# Designing a minibinder for a Naegleria phosphodiesterase delta domain

An exposed β-strand offers backbone groups that need hydrogen-bond partners, while a hydrophobic cavity needs nonpolar side chains of matching shape. The site on this target, a GMP phosphodiesterase delta subunit domain-containing protein from Naegleria, posed both problems at once.

Target sequence: MSSQDVLKIEKMKMASKSKILWESDWSNHTFSEINKGEIAIKIPKEILQCKQVQREIVFSCVQPLKNLSLVQLVKLNGQDIERWDFDFGFVIPNSVNSWESVIEAAKEGTIGPEILSGNVTIDTAFYDGDKLVASNRVRVYYV

Starting 76-residue minibinder: ERTVEEVEEETDGRSKRTRIERDGGKVRRSVTERQRSKNFPLFFLVFLIGFLMLMSDYLSPDEIEEFLREVIKELQ

Predicted starting complex, target first:
């Protein structure tokens, strides 16, 4: 047992409307508990046209987790504009765990990439109950 | 002996399905959650970028940017 809990992502898959867009075997990767501050990323603006996205991760942990959850906060100029709470629950140690999340876009309203670029941050955090396991912040530039 | 337990919860626009499968001492637990964005479309990115940057000291922003371009090609 290491000096910290290790949540190991073994596989990740992304899809839209059941079409697999990407999948990768991550069996040699572990979560970082480091809060790295804000990281900038540039992305193609065409991604804003997606209407549904789903993500599945397959993971394990060597220790039980009492209540694994994930919070993602989207902020525009520091103001929360979207919050998603995902609640996996109990993690059986050394078992195979699959967590699928599906988000569908609302039909109304599209903020243009000019308003969003450089002004959007995404805060992501994993918790076990009230204990923070890992977190980061990503600032997005649409190009 | 293989057993399967499944619980499903639904509310307006949200659903969660939890499944536990036990087979010869192997245990698999699956959770599927579906919900709708209320403030539209920061969609694809929240799931992917947040996870990738959180999961890996090994991926740079440039590598993630290249990956995202390939994903967009698949969508078109």
């Amino acid at each position: 047992m290491s000096s910290q809990d290790v949540l190991k992502i073994e596989k990740m898959k992304m899809a839209s409307k059941s079409k697999i867009l990407w999948e990768s075997d991550w069996s040699n990767h572990t979560f970082s508990e480091i809060n790295k501050g804000e990281i900038a990323i540039k992305i193609p603006k065409e991604i804003l046209q997606c209407k549904q996205v789903q993500r599945e991760i397959v993971f394990s942990c060597v220790q039980p987790l009492k209540n694994l959850s994930l919070v993602q906060l989207v902020k525009l100029n520091g103001q929360d504009i979207e919050r998603w709470d995902f609640d996996f629950g109990f993690v059986i140690p050394n078992s195979v765990n699959s967590w699928e999340s599906v988000i569908e876009a609302a039909k109304e309203g599209t903020i243009g990439p000019e308003i969003l670029s450089g002004n959007v941050t995404i805060d992501t955090a994993f918790y076990d109950g009230d204990k923070l396991v890992a977190s980061n912040r990503v600032r997005v530039y649409y190009v | 002996e293989r057993t399967v337990e499944e619980v499903e919860e639904e509310t307006d626009g949200r659903s969660k399905r939890t499944r536990i499968e036990r087979d010869g001492g192997k245990v698999r637990r699956s959770v599927t959650e579906r919900q709708r964005s209320k403030n539209f479309p920061l969609f694809f990115l929240v799931f992917l970028i947040g996870f990738l940057m959180l999961m890996s000291d090994y991926l740079s922003p440039d590598e993630i940017e290249e990956f995202l371009r390939e994903v967009i090609k698949e969508l078109q």

The binder's third strand paired with the target strand running from Val96 to Glu104. Its first helix lay among the target's hydrophobic residues, and its second helix rested against target Leu21, Trp22 and Ile41 to Pro44. Every structure and binding outcome described here was computed rather than measured.

## Design 1: R36A/P61E

Binder Arg36, on the third strand, formed a salt bridge with target Glu104, while Pro61, in the binder's second helix, only grazed target Ile39 to Ile41. Swapping in R36A/P61E was predicted to leave an equally good binder. Ala36 brushed the target and Glu61 found no lasting partner, suggesting that the salt bridge was dispensable. The starting design remained the running best.

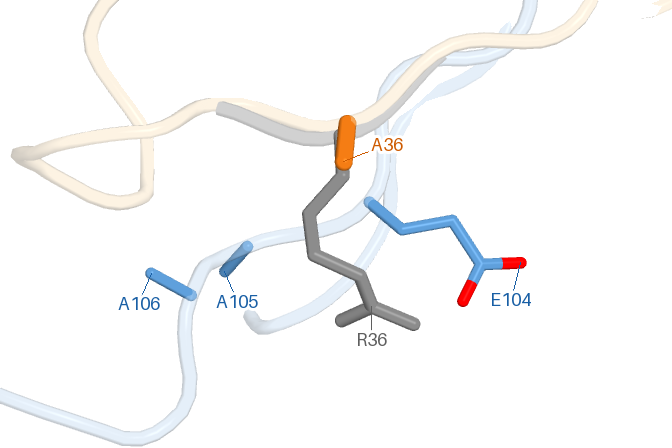
R36A near target Glu104, Ala105 and Ala106, with the old side chain gray, the new one orange and target residues blue. These views use one predicted model apiece and draw its polar contacts as dashes; the text counts only contacts that most of the models share.

## Design 2: V31G

Binder Val31, midway along the third strand, lay against target Phe88 and Trp99 and paired its backbone with target Ser98 and Glu100. The V31G variant was expected to bind far more weakly than the running best. No reliable pose emerged, so its contacts were unknown. Glycine has no side chain to bury and favors a flexible backbone, which probably undermined the strand pairing.

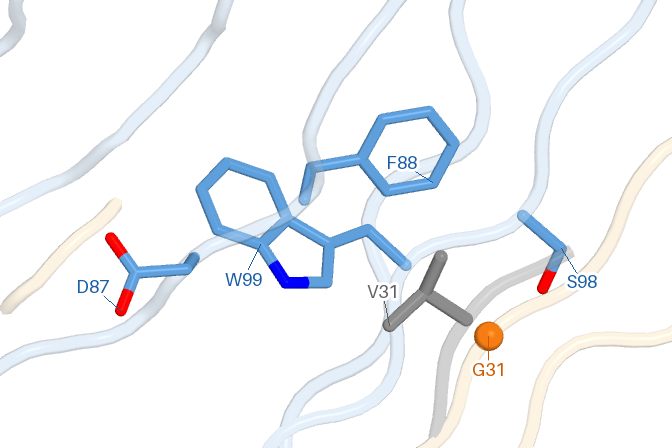
V31G beside target Phe88, Ser98 and Trp99.

## Design 3: R29T

On the same strand, binder Arg29 touched target Phe88, hydrogen-bonded to the target backbone at Phe88 and Phe90, and paired with target Val96 and Ser98. With R29T, predicted binding improved, and this design became the running best. Thr29 gave up arginine's side-chain hydrogen bonds but kept the packing and pairing. Its β-branched shape may have steadied the strand.

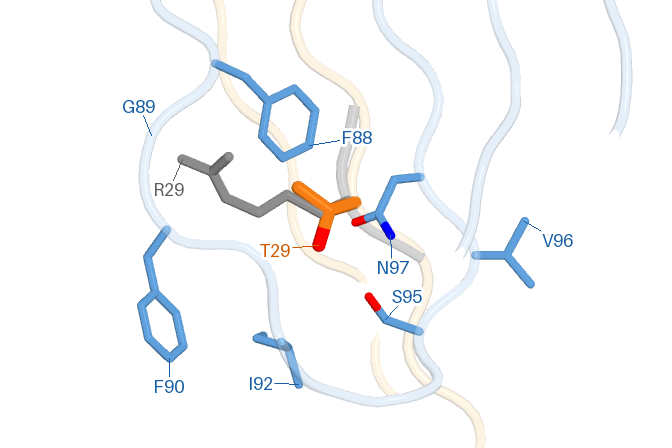
R29T beside target Phe88, Phe90 and Val96.

## Design 4: G50H

The substitution G50H was made in the binder's first helix, where the Gly50 backbone had hydrogen-bonded to target Asn136. The computed outcome for binding was a decline. His50 met target Phe126, the pose shifted, and binder Phe47 lost contact with target Trp84. The imidazole ring was probably too bulky for the original arrangement.

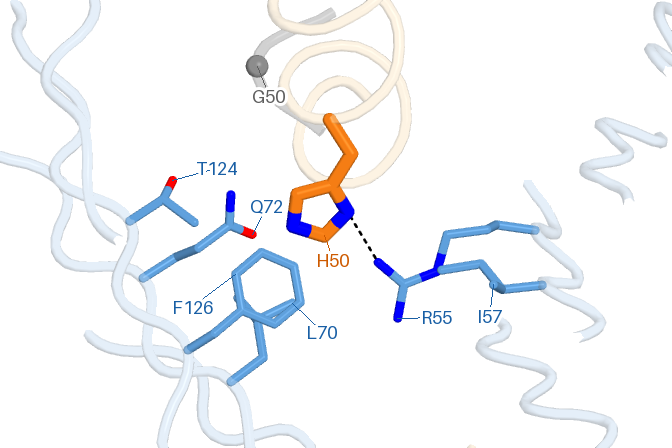
G50H near target Leu70, Gln72 and Phe126, with the old binder laid onto the new pose.

## Design 5: I72V

Binder Ile72, in the second helix, rested on target Pro44 and Ile47. With I72V swapped in, the modelled binder ended up binding much like the running best, and the substitution was not kept. Val72 retained both partners and also touched target Glu46, so the smaller branched side chain apparently sufficed.

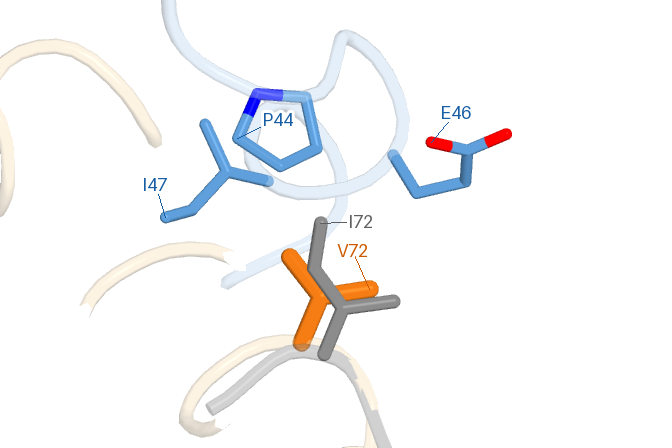
I72V against target Pro44, Glu46 and Ile47.

## Design 6: L42E/Y58F

In the running best, Leu42 near the start of the first helix had no consistent target contact, and the loop residue Tyr58 leaned on target His29. Swapping in L42E/Y58F was predicted to give a stronger binder, and both substitutions were carried forward with R29T.

Glu42 hydrogen-bonded to the target backbone at Thr110 and Ile111 and touched target Gly109 and Leu116. Phe58 kept target His29 and added Trp26. A carboxylate suits exposed backbone amides, and a phenyl ring suits an aromatic patch, so either substitution or both could have helped.

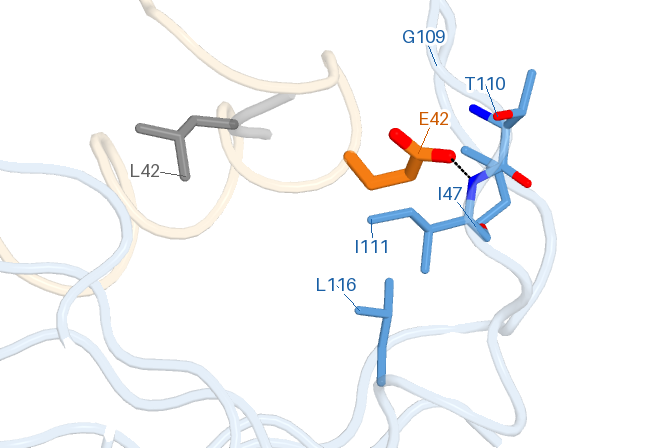
L42E near target Gly109, Thr110, Ile111 and Leu116, with the old binder laid onto the new pose.

## Design 7: L54Y/D57E

Binder Leu54, in the first helix, nestled against target Thr124 and Ala134 to Asn136. In the following loop, binder Asp57 hydrogen-bonded to target His29 and Ser32. The L54Y/D57E variant was expected to bind more weakly than the running best. In a shifted pose, Tyr54 lay against target Ile9, Trp26 and Phe31, and Glu57 kept only the bond to Ser32. The larger side chains may not have fitted the original sites, though their effects could not be separated.

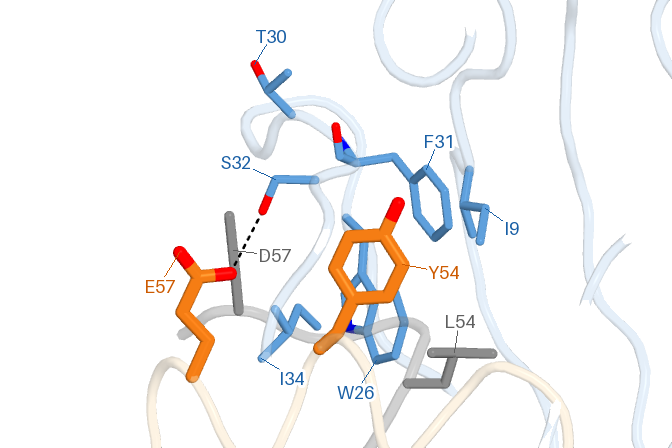
L54Y/D57E near target Ile9, Trp26, Phe31 and Ser32, with the old binder laid onto the new pose.

## Design 8: D57L

Here binder Asp57, the loop partner of target His29 and Ser32, was changed alone. With D57L, predicted binding weakened greatly. The pose moved, and Leu57 settled against target Phe31, Phe126 and Asn136. Leucine's side chain cannot form hydrogen bonds, and its new packing seemingly failed to replace a polar anchor for the loop.

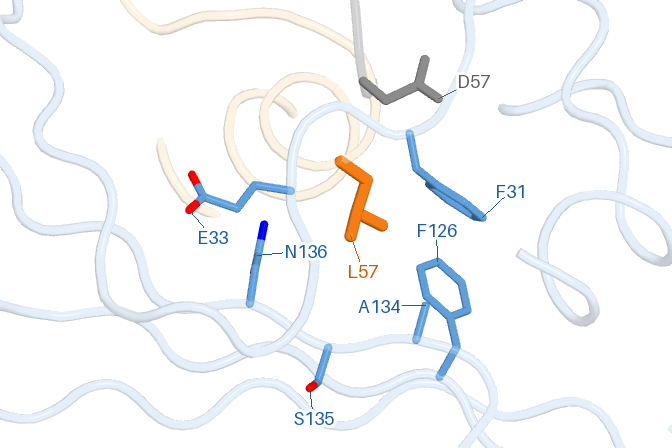
D57L near target Phe31, Phe126 and Asn136, with the old binder laid onto the new pose.

## Design 9: T29S/L75V

The pair T29S/L75V trimmed two binder side chains: Thr29, on target Phe88, and Leu75, which lay at the end of the second helix against target Leu21, Leu48 and Cys50. The computed outcome for binding was a decline. Ser29 kept the strand pairing but lost Phe88, and Val75 reached only Leu21. Reduced packing at either position, or serine's lower preference for strands, could have been responsible.

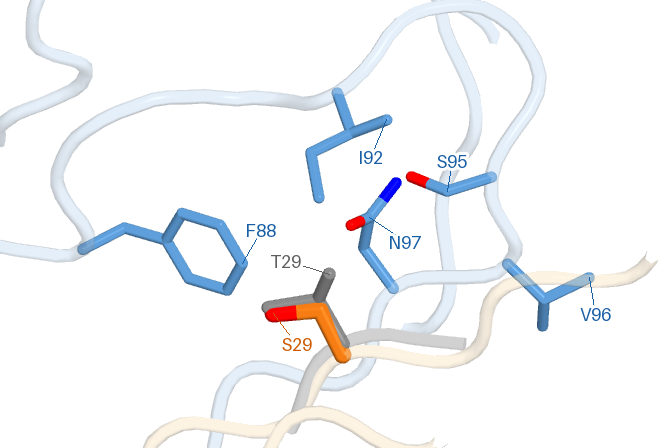
T29S beside target Phe88, Ile92 and Val96.

## Design 10: F44L/G50P

In the first helix, binder Phe44 contacted target Cys50 to Val53 and Ile103 to Ala105, while binder Gly50 hydrogen-bonded to target Asn136. With F44L/G50P swapped in, predicted binding ended up about level with the running best, and neither substitution was kept.

Leu44 retained all those partners except target Cys50. Pro50 preserved the backbone bond and added packing against target Ile122 and Val138. Proline often disrupts helices, but its compact ring was apparently easier to accommodate here than histidine.

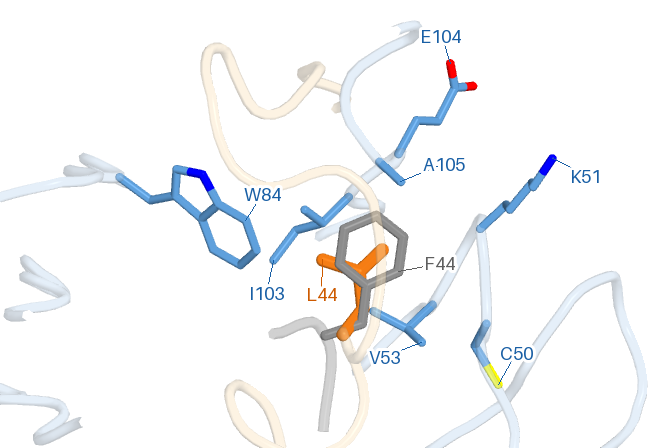
F44L among target Cys50, Val53, Ile103 and Ala105.

## Design 11: F47L

Binder Phe47, in the first helix, was surrounded by target Val53 to Arg55, Trp84, Phe86, Ser101 and Ile103. Swapping in F47L was predicted to leave an equally good binder, so phenylalanine stayed. Leu47 touched target Gln72, Trp84 and Ile103 and preserved a backbone hydrogen bond to Gln72. Hydrophobic bulk seemed sufficient without an aromatic ring.

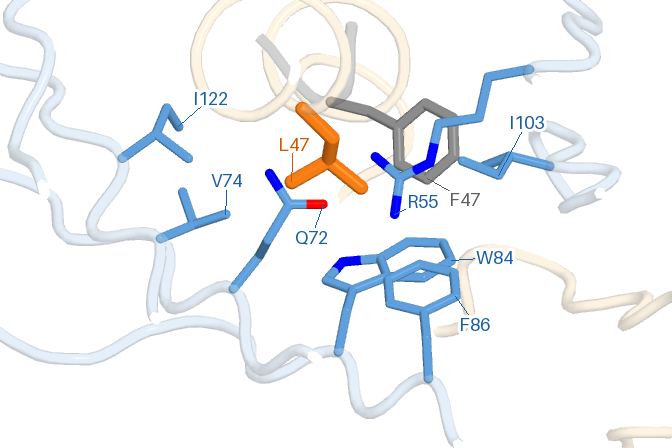
F47L among target Arg55, Gln72, Trp84 and Ile103.

## Design 12: F67I

Binder Phe67, in the second helix, lay against target Trp22. With F67I, predicted binding improved greatly, making this design the running best. Ile67 touched the same tryptophan, while farther away binder Gln35 gained packing against target Trp84 and Phe86, and binder Lys38 against target Glu82. The local contacts did not explain so large a gain, although isoleucine may have let the whole binder seat better.

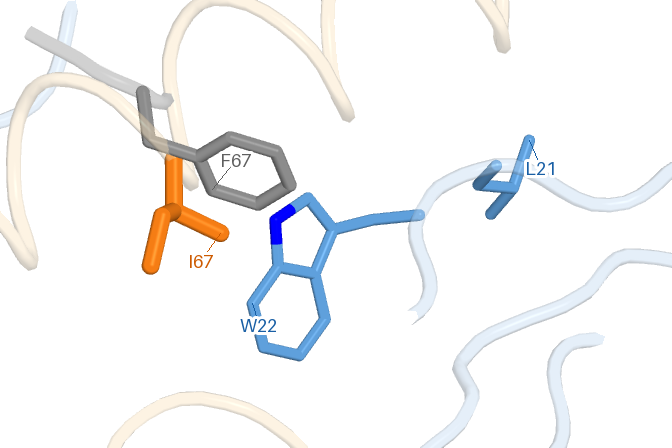
F67I beside target Leu21 and Trp22.

## Design 13: L54N

This substitution put a polar side chain of similar size in place of binder Leu54, which contacted target Thr124 and Ala134 to Asn136. The computed outcome of L54N for binding was a steep decline. Asn54 touched target Phe126 and Ser135 and hydrogen-bonded to target Asn136. That bond probably did not repay the cost of stripping water from an amide and losing leucine's nonpolar surface.

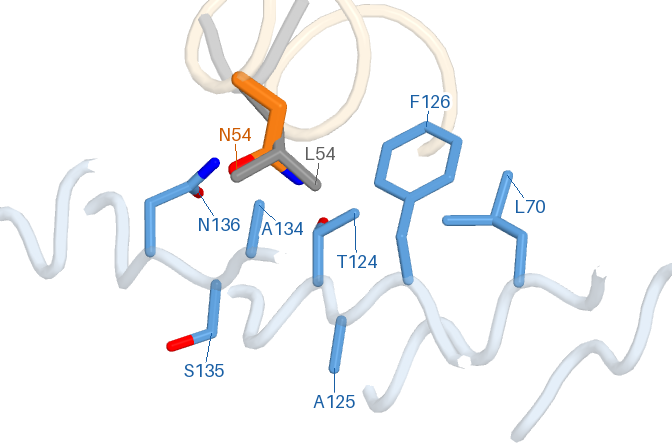
L54N among target Thr124, Phe126, Ser135 and Asn136.

## Design 14: V46L/L68G

Binder Val46, in the first helix, touched target Val74 and Ile122, and binder Leu68, in the second, touched target Ile43. With V46L/L68G swapped in, the modelled binder ended up binding much like the running best, which stayed unchanged. Leu46 reached target Val120, Ile122 and Val140, whereas Gly68 had no stable partner. Both substitutions may have been harmless, or a gain at one may have offset a loss at the other.

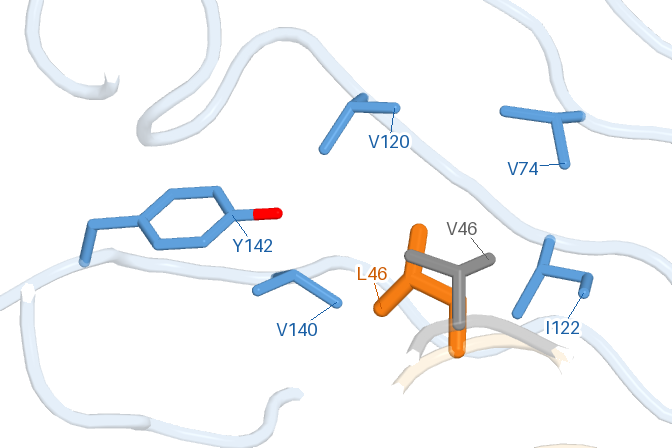
V46L among target Val74, Val120, Ile122 and Val140.

## Design 15: R34I

Binder Arg34, on the third strand, lay over target Val102 and formed a salt bridge with target Glu104. Swapping in R34I left predicted binding about the same, and arginine was retained. Ile34 packed against both residues, so a strand-favoring nonpolar side chain apparently served as well as the charge pair.

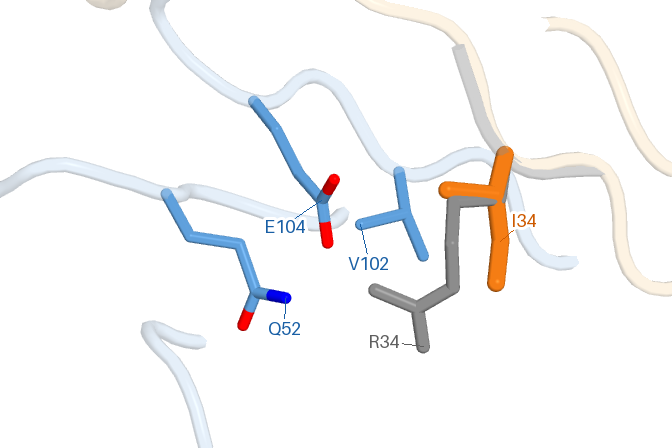
R34I beside target Gln52, Val102 and Glu104.

## Design 16: V27S/S56Q

Binder Val27, early in the third strand, touched target Ser95 and paired with target Val96. The binder's loop residue Ser56 contacted target Trp26 and hydrogen-bonded through its backbone to target Lys36. The V27S/S56Q variant was expected to bind far more weakly than the running best.

Ser27 stayed paired but now touched target Ile92, while Gln56 kept Trp26 and lost the bond to Lys36. A less stable strand, a disturbed loop or both could have caused the drop.

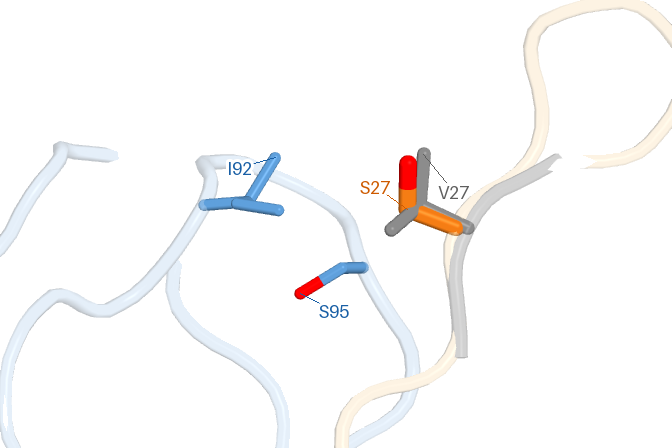
V27S beside target Ile92 and Ser95.

## The final design: R29T/L42E/Y58F/F67I

The best design overall was design 12. Its interface was modelled with confidence, and it was predicted to bind far better than the starting design.

Final sequence: ERTVEEVEEETDGRSKRTRIERDGGKVRTSVTERQRSKNFPEFFLVFLIGFLMLMSDFLSPDEIEEILREVIKELQ

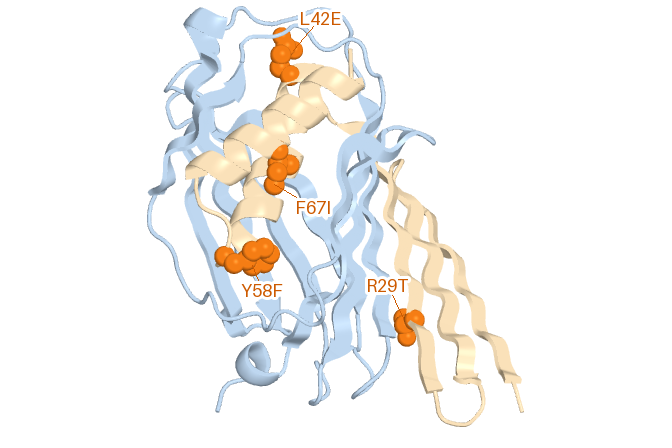
The final complex, with the target pale blue, the binder pale orange and the side chains that differ from the start as orange spheres.

## What this target wanted from a binder

The predictions favored a binder strand paired along target Val96 to Ala106, with β-branched Thr29 and Val31 covering target Phe88. Salt bridges from binder positions 34 and 36 to target Glu104 each appeared dispensable.

In the binder's first helix, they favored nonpolar side chains at 44, 46 and 47, where leucine was tolerated, a compact residue at 50 and leucine at 54. In the following loop they favored Asp57, hydrogen-bonded to target His29 and Ser32. Binder Glu42 and Phe58 were favored as a pair. In the second helix, isoleucine at 67 suited target Trp22 much better than phenylalanine, and either isoleucine or valine served at binder position 72.

The predictions argued against glycine at binder position 31, histidine at 50, asparagine at 54 and leucine at 57, as well as the pairs L54Y/D57E, T29S/L75V and V27S/S56Q. Every design that shifted the pose also weakened predicted binding, whatever new contacts it made.